The binder covered an exposed strand edge and a neighbouring helix on the small ribosomal subunit protein uS10 from unclassified Halobacteriales. This surface mixed nonpolar patches with charged side chains.

Target sequence: MTSVTKLTLSSGDRGTLDAVVSDIVSVVERKGADLRGPHTDPPTEYRVPRSKTLTGGGGRFSPWSYTVYTREMEIVGHEDAARVAATYEFPPKVHVEVELDRIHTAGSRNR

Starting minibinder, 65 residues: DRDLSIRVRIRFDGDEAILRLEIRRGGEVRRFDISFSPNSDKTRAEVVDSAFDIVDRLFDRLASA

The predicted pose of the binder on its target:
Amino acid sequence: MTSVTKLTLSSGDRGTLDAVVSDIVSVVERKGADLRGPHTDPPTEYRVPRSKTLTGGGGRFSPWSYTVYTREMEIVGHEDAARVAATYEFPPKVHVEVELDRIHTAGSRNR
Amino acid sequence: DRDLSIRVRIRFDGDEAILRLEIRRGGEVRRFDISFSPNSDKTRAEVVDSAFDIVDRLFDRLASA
């Protein structure tokens, strides 16, 4: 049986995001868990569509853009470490997605 | 014997939490959503703990075939 826990953390505040990631990495490594990552995903830019029409011709507003930074990590096995990492008290600025996988794979190599 | 995969994805949207479960067994895929109310007494950590417990219970039940 293979247990994998994936954390996907994203924020518009790069500094806060990286601080949280560093804390989680420290906790997981101190418990001796098999940690993959953290991986830096390419930033995602969101553009607000121009929905306003200004009288008098061309719009004076630029599209709003917002950059979201994303970090991914996987904890293989060590459910105790994974649970501690996933229950971290994330600041409101950090969006978290937790993915739990439990896989029965006959004859596979352990990690 | 049979491959079994249980995936739970937890998404937090403000005070609301949604657990998306996917169970893959023998080529069959089943999907479920579980929502936790914004007015629930559960903290974010308790929701995550619940997700781990749900996965563990489901895996034990299904893997014992």

The binder's first strand paired with the target's edge, its L4, I6, V8 and I10 making backbone hydrogen bonds to target H104, R102, L100 and V98, respectively. The binder's helix lay against that strand and the target helix running through E79 to T87. All structures and binding outcomes here are computed predictions, not measurements.

## Design 1: the helix face

F52→Y/D56→N/F59→Y made predicted binding weaker. Y52 gained a hydrogen bond to target T5 but lacked phenylalanine's packing against target A82 and A86. N56 traded salt bridges with target R83 and R102 for a hydrogen bond to R102, while Y59 added one to target H104. The new bonds apparently did not repay the losses, though no single swap could be blamed.

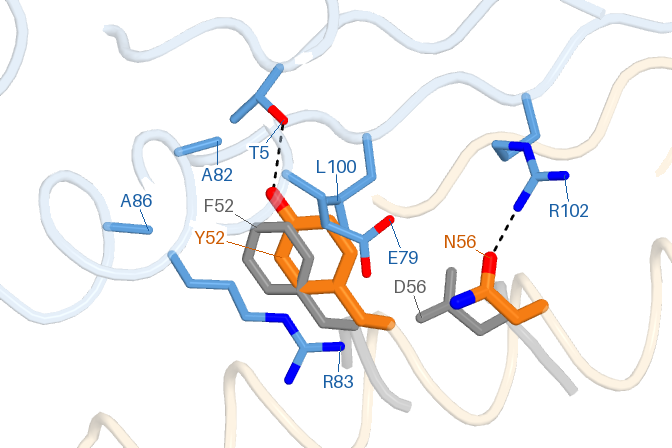
F52→Y and D56→N near target T5, E79, A82, R83, A86, L100 and R102, with old side chains gray, new ones orange and target residues blue. These views use one predicted model apiece and draw its polar contacts as dashes; the text goes by what most predictions agree on, which may be fewer bonds.

## Design 2: position 44

With R44→K, the binder was expected to bind about as tightly as the starting design. The helix arginine had only grazed target F90, V94 and V96, and lysine made no lasting contact. There was probably little to lose, and the swap was not kept.

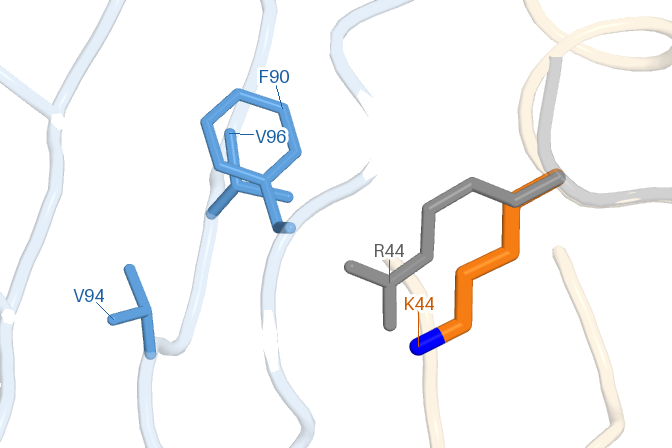
R44→K beside target F90, V94 and V96.

## Design 3: strand and helix together

The prediction for I10→M/A51→M/V55→K was far worse, and the binder could not be placed reliably. Strand residue I10 had packed against target V98, while in the helix A51 had brushed target L100 and V55 had rested on L100 and R102. A lysine near that leucine and arginine may have been unfavorable, but its effect was not separated from the others.

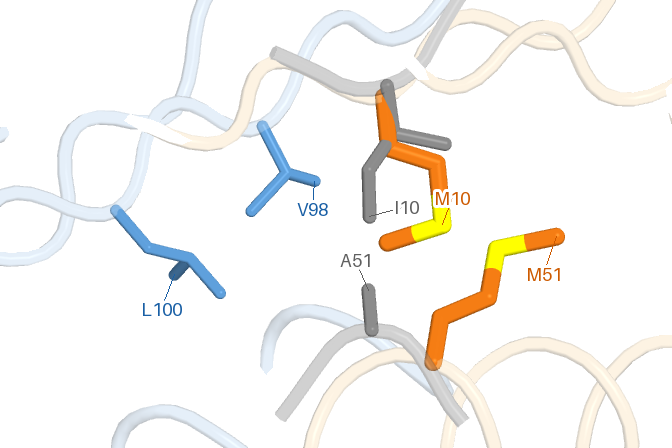
I10→M and A51→M near target V98 and L100.

## Design 4: positions 4, 6 and 45

The L4→A/I6→Q/A45→Q mutant showed greatly diminished predicted binding, with no dependable docked structure. L4 and I6 had paired with the target strand, and helix residue A45 had touched target T87. Stripping nonpolar bulk from the binder's strand may have unsettled it, although crowding by Q45 was also possible.

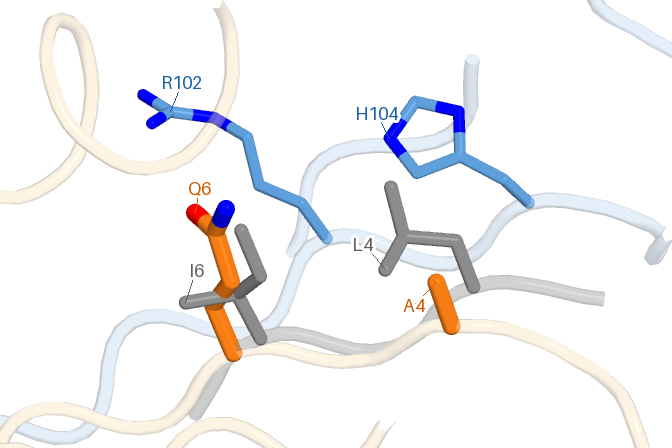
I6→Q and L4→A beside target R102 and H104.

## Design 5: position 52

With F52→L in place, the binder was predicted to fall far short of the best design so far, and its placement became uncertain. F52 had spanned the target's helix and strand, contacting E79, A82, R83, A86 and L100. Leucine is also hydrophobic, so the size and flat shape of the ring seemed to matter.

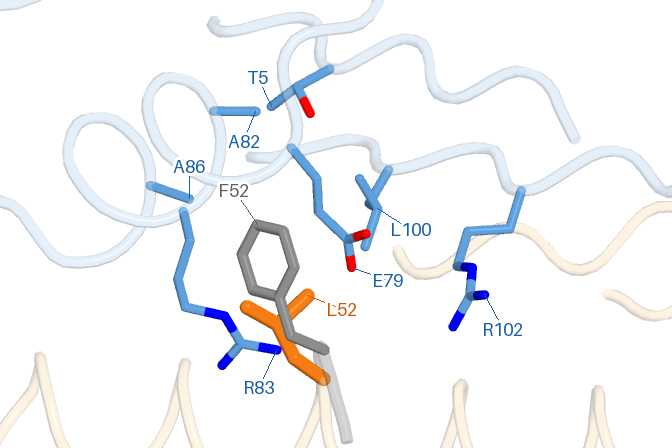
F52→L among target T5, E79, A82, R83, A86, L100 and R102.

## Design 6: position 6

I6→S made predicted binding much weaker, leaving no trustworthy model of the complex. I6 had met target R102 through a backbone hydrogen bond, which serine could also form in principle. The larger nonpolar side chain therefore probably helped hold the binder's strand in shape for pairing.

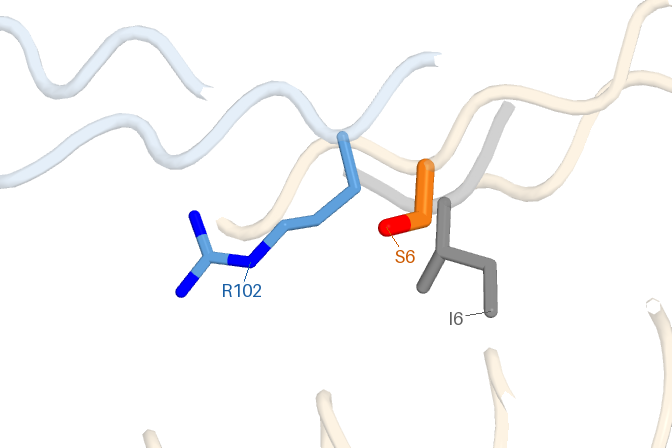
I6→S opposite target R102.

## Design 7: position 12

With F12→M, the binder was expected to hold the target about as tightly as before. At the far end of the strand, F12 had only skimmed target H95 and V96, and methionine found no stable contact. Binder R44 gained hydrogen bonds to the backbone of target A86 and Y88, without a net benefit. F12 stayed.

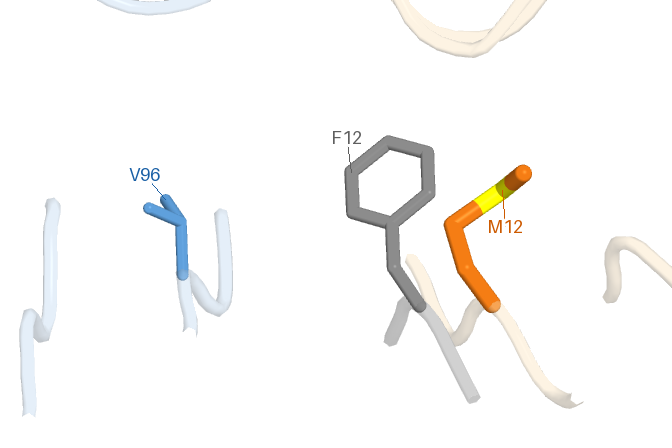
F12→M near target V96.

## Design 8: position 6 again

In a word, the prediction for I6→L was neutral. Leucine kept the backbone bond to target R102, and binder F59 picked up packing against target I103. Set beside the serine result, this suggested that nonpolar character mattered more here than isoleucine itself. The starting design remained the best design so far.

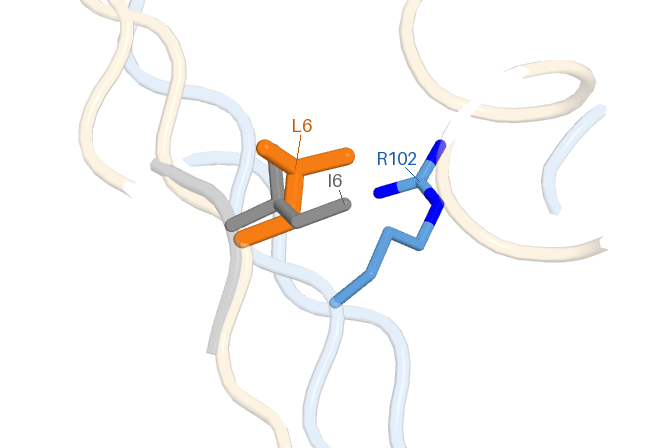
I6→L opposite target R102.

## Design 9: along the helix

For the D49→E/F52→L/F59→L mutant, modelled binding was sharply diminished. E49 retained the salt bridge to target R83, but L52 reached only target L100, and L59 touched target R102 while losing M1 and H104. Binder V55 also came away from L100. The shorter reach of L52 fitted design 5, where that swap alone had been very costly.

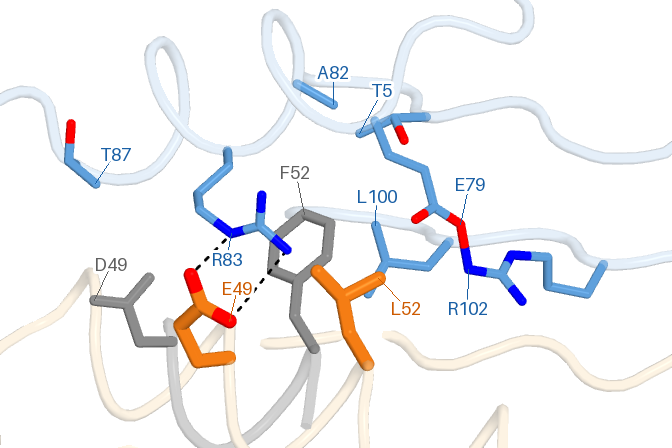
F52→L and D49→E near target T5, E79, A82, R83, T87, L100 and R102.

## Design 10: near the binder's ends

With D1→S/S5→E/A63→L in place, the binder was predicted to outbind the best design so far. Position 1 lost a faint contact with target H104. Where S5 had scarcely reached the target, E5 packed against its D101 and I103, despite sharing D101's charge. At the helix end, L63 reached target H104, which alanine had not, and binder F59 gained contact with I103.

The added packing plausibly explained the gain, though the swaps were not tested separately. All three were carried forward.

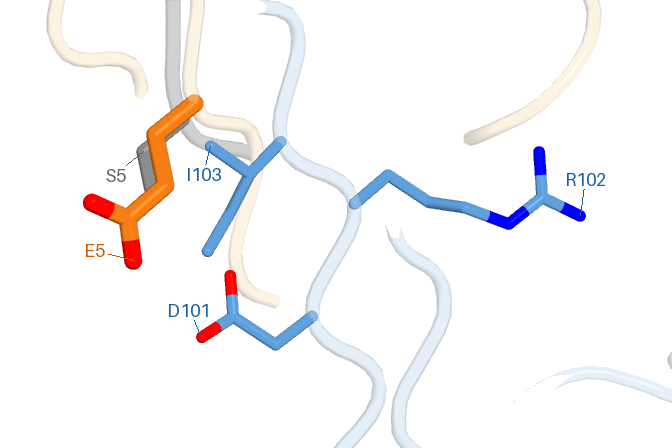
S5→E beside target D101, R102 and I103.

## Design 11: positions 5, 6 and 52

E5→D/I6→V/F52→Y weakened predicted binding relative to design 10. The shorter D5 stopped packing against target D101 yet kept its negative charge nearby. V6 preserved the backbone bond to target R102. As in design 1, Y52 hydrogen-bonded to target T5 and lost contact with target A86. Either loss of packing could have contributed, and the set was dropped.

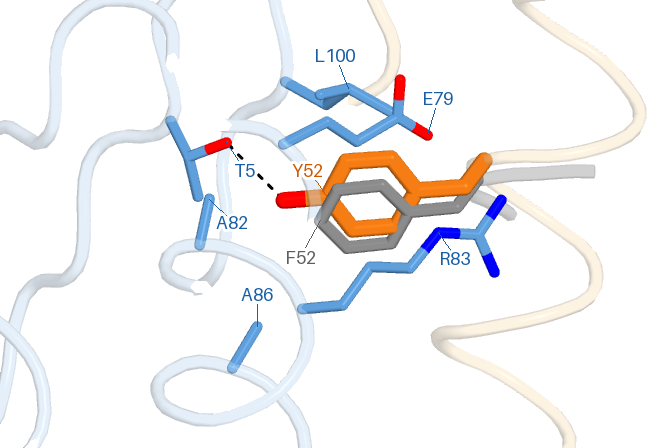
F52→Y among target T5, E79, A82, R83, A86 and L100.

## Design 12: position 5

With E5→Q, the expected grip on the target was about the same. Glutamine replaced the like-charge encounter with target D101 by a hydrogen bond and still packed against target I103. Reach therefore seemed more important than charge at this position. E5 was retained.

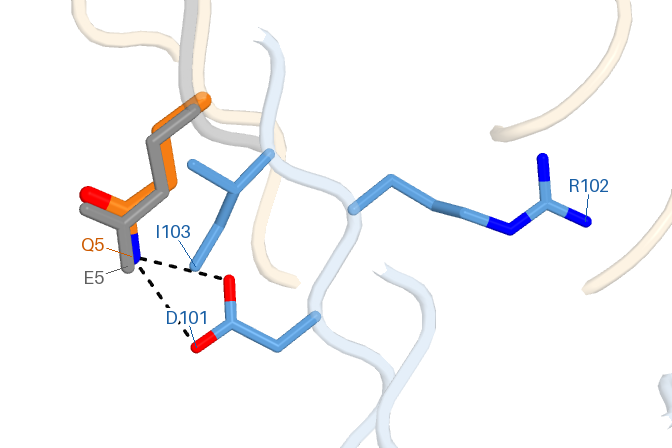
E5→Q beside target D101, R102 and I103.

## Design 13: position 4

The computed verdict on L4→T was far worse. The backbone bond to target H104 survived, but binder D3 lost its hydrogen bond to the backbone of target A106, and binder E5 no longer packed against target D101. Leucine may have braced the start of the strand, although these modest changes did not fully explain so large a drop.

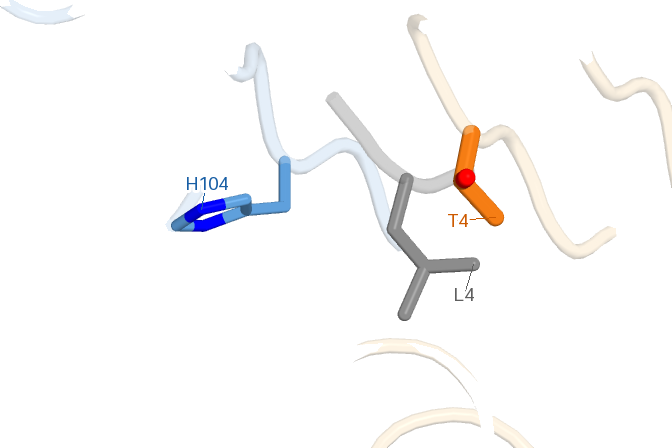
L4→T opposite target H104.

## Design 14: along the strand

Predicted binding of the L4→V/R9→K/F12→Q mutant was greatly diminished. V4 still paired with target H104. R9 had lain against target E97 and E99, whereas K9 formed a salt bridge with E97 alone. F12, which packed against target V96 in design 10, gave way to a glutamine that merely brushed target H95. Design 13 made the loss of L4 a reasonable suspect, without clearing the other swaps.

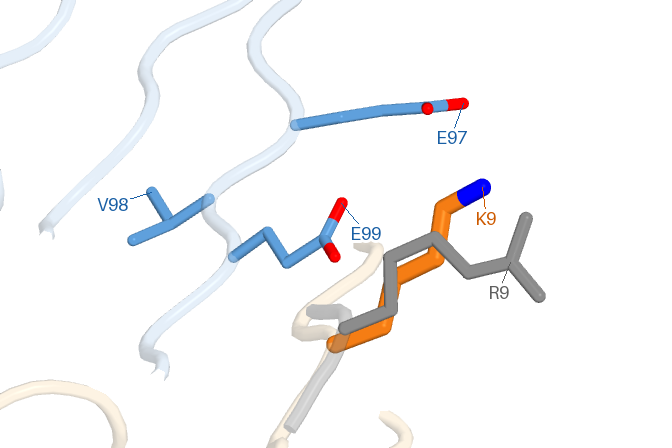
R9→K beside target E97, V98 and E99.

## Design 15: positions 8, 12 and 48

With V8→K/F12→N/V48→H in place, the binder was predicted to trail design 10 by a wide margin, and no reliable binding position emerged. V8 had paired with target L100, F12 had covered target V96, and helix residue V48 had packed against target A86 and T87. Putting polar groups at all three sites probably disturbed the interface, the binder's fold, or both.

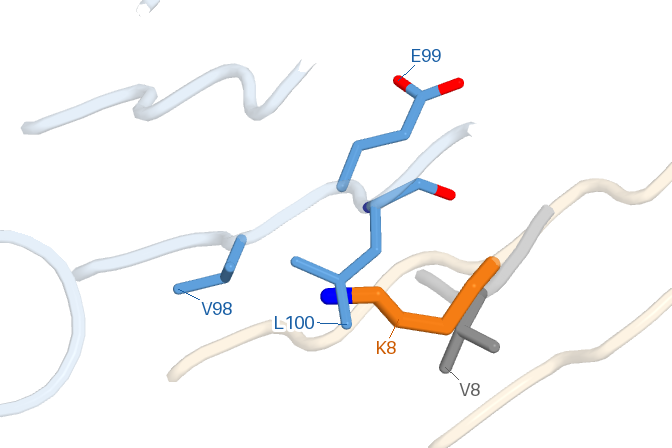
V8→K laid onto the earlier design's pose, near target V98, E99 and L100.

## Design 16: position 6 revisited

I6→V made predicted binding stronger than that of design 10. The backbone bond to target R102 was unchanged, and the contacts offered no explanation for the gain. Valine is nonpolar and favors strands, and its smaller size may have fitted slightly better. The swap was kept, and its result suggested that the setback in design 11 had come from D5, Y52 or the combination.

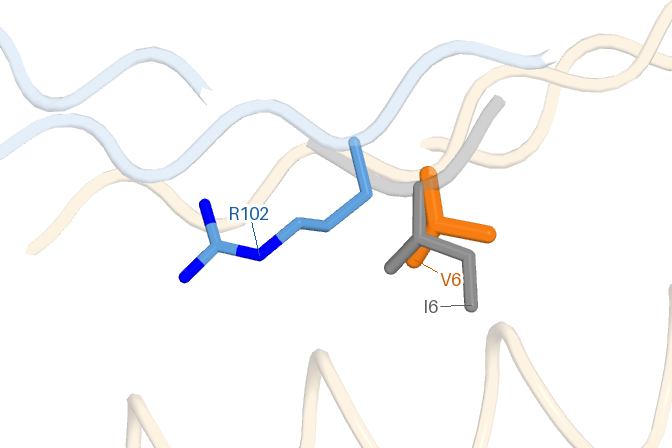
I6→V opposite target R102.

## What the target favors

The best design overall was design 16, which carried D1→S/S5→E/I6→V/A63→L. It had a confidently modelled interface and was predicted to bind far better than the starting design.

Final sequence: SRDLEVRVRIRFDGDEAILRLEIRRGGEVRRFDISFSPNSDKTRAEVVDSAFDIVDRLFDRLLSA

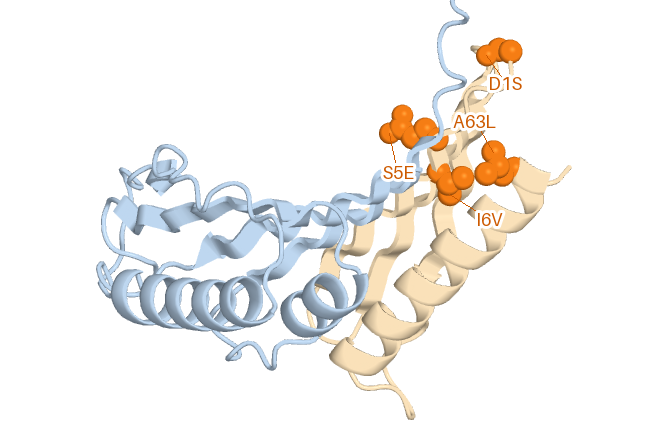
The final complex, with the target pale blue, the binder pale orange and the side chains that differ from the start shown as orange spheres.

The predictions favored a binder strand paired with the target edge from V98 to H104, with nonpolar side chains at binder positions 4, 6, 8 and 10. Leucine was preferred at 4 and valine at 6, while the evidence for V8 and I10 came only from combined swaps. Position 5 suited glutamate or glutamine, both long enough to meet target D101 and I103. Binder R7 and R9 complemented the acidic target E99, with R7 also reaching D101.

On the binder's helix, the predictions favored phenylalanine at 52, bridging the target's helix and L100. Nonpolar V48, V55, F59 and L63 extended the packing from target T87 to H104, and D49, D53 and D56 formed salt bridges with target R83 or R102, though none of these was tested alone. Positions 12 and 44 tolerated conservative swaps in the starting design. The changes to avoid were small polar residues at 4 or 6, leucine at 52 and, less certainly, tyrosine at 52 or polar groups elsewhere on the nonpolar face.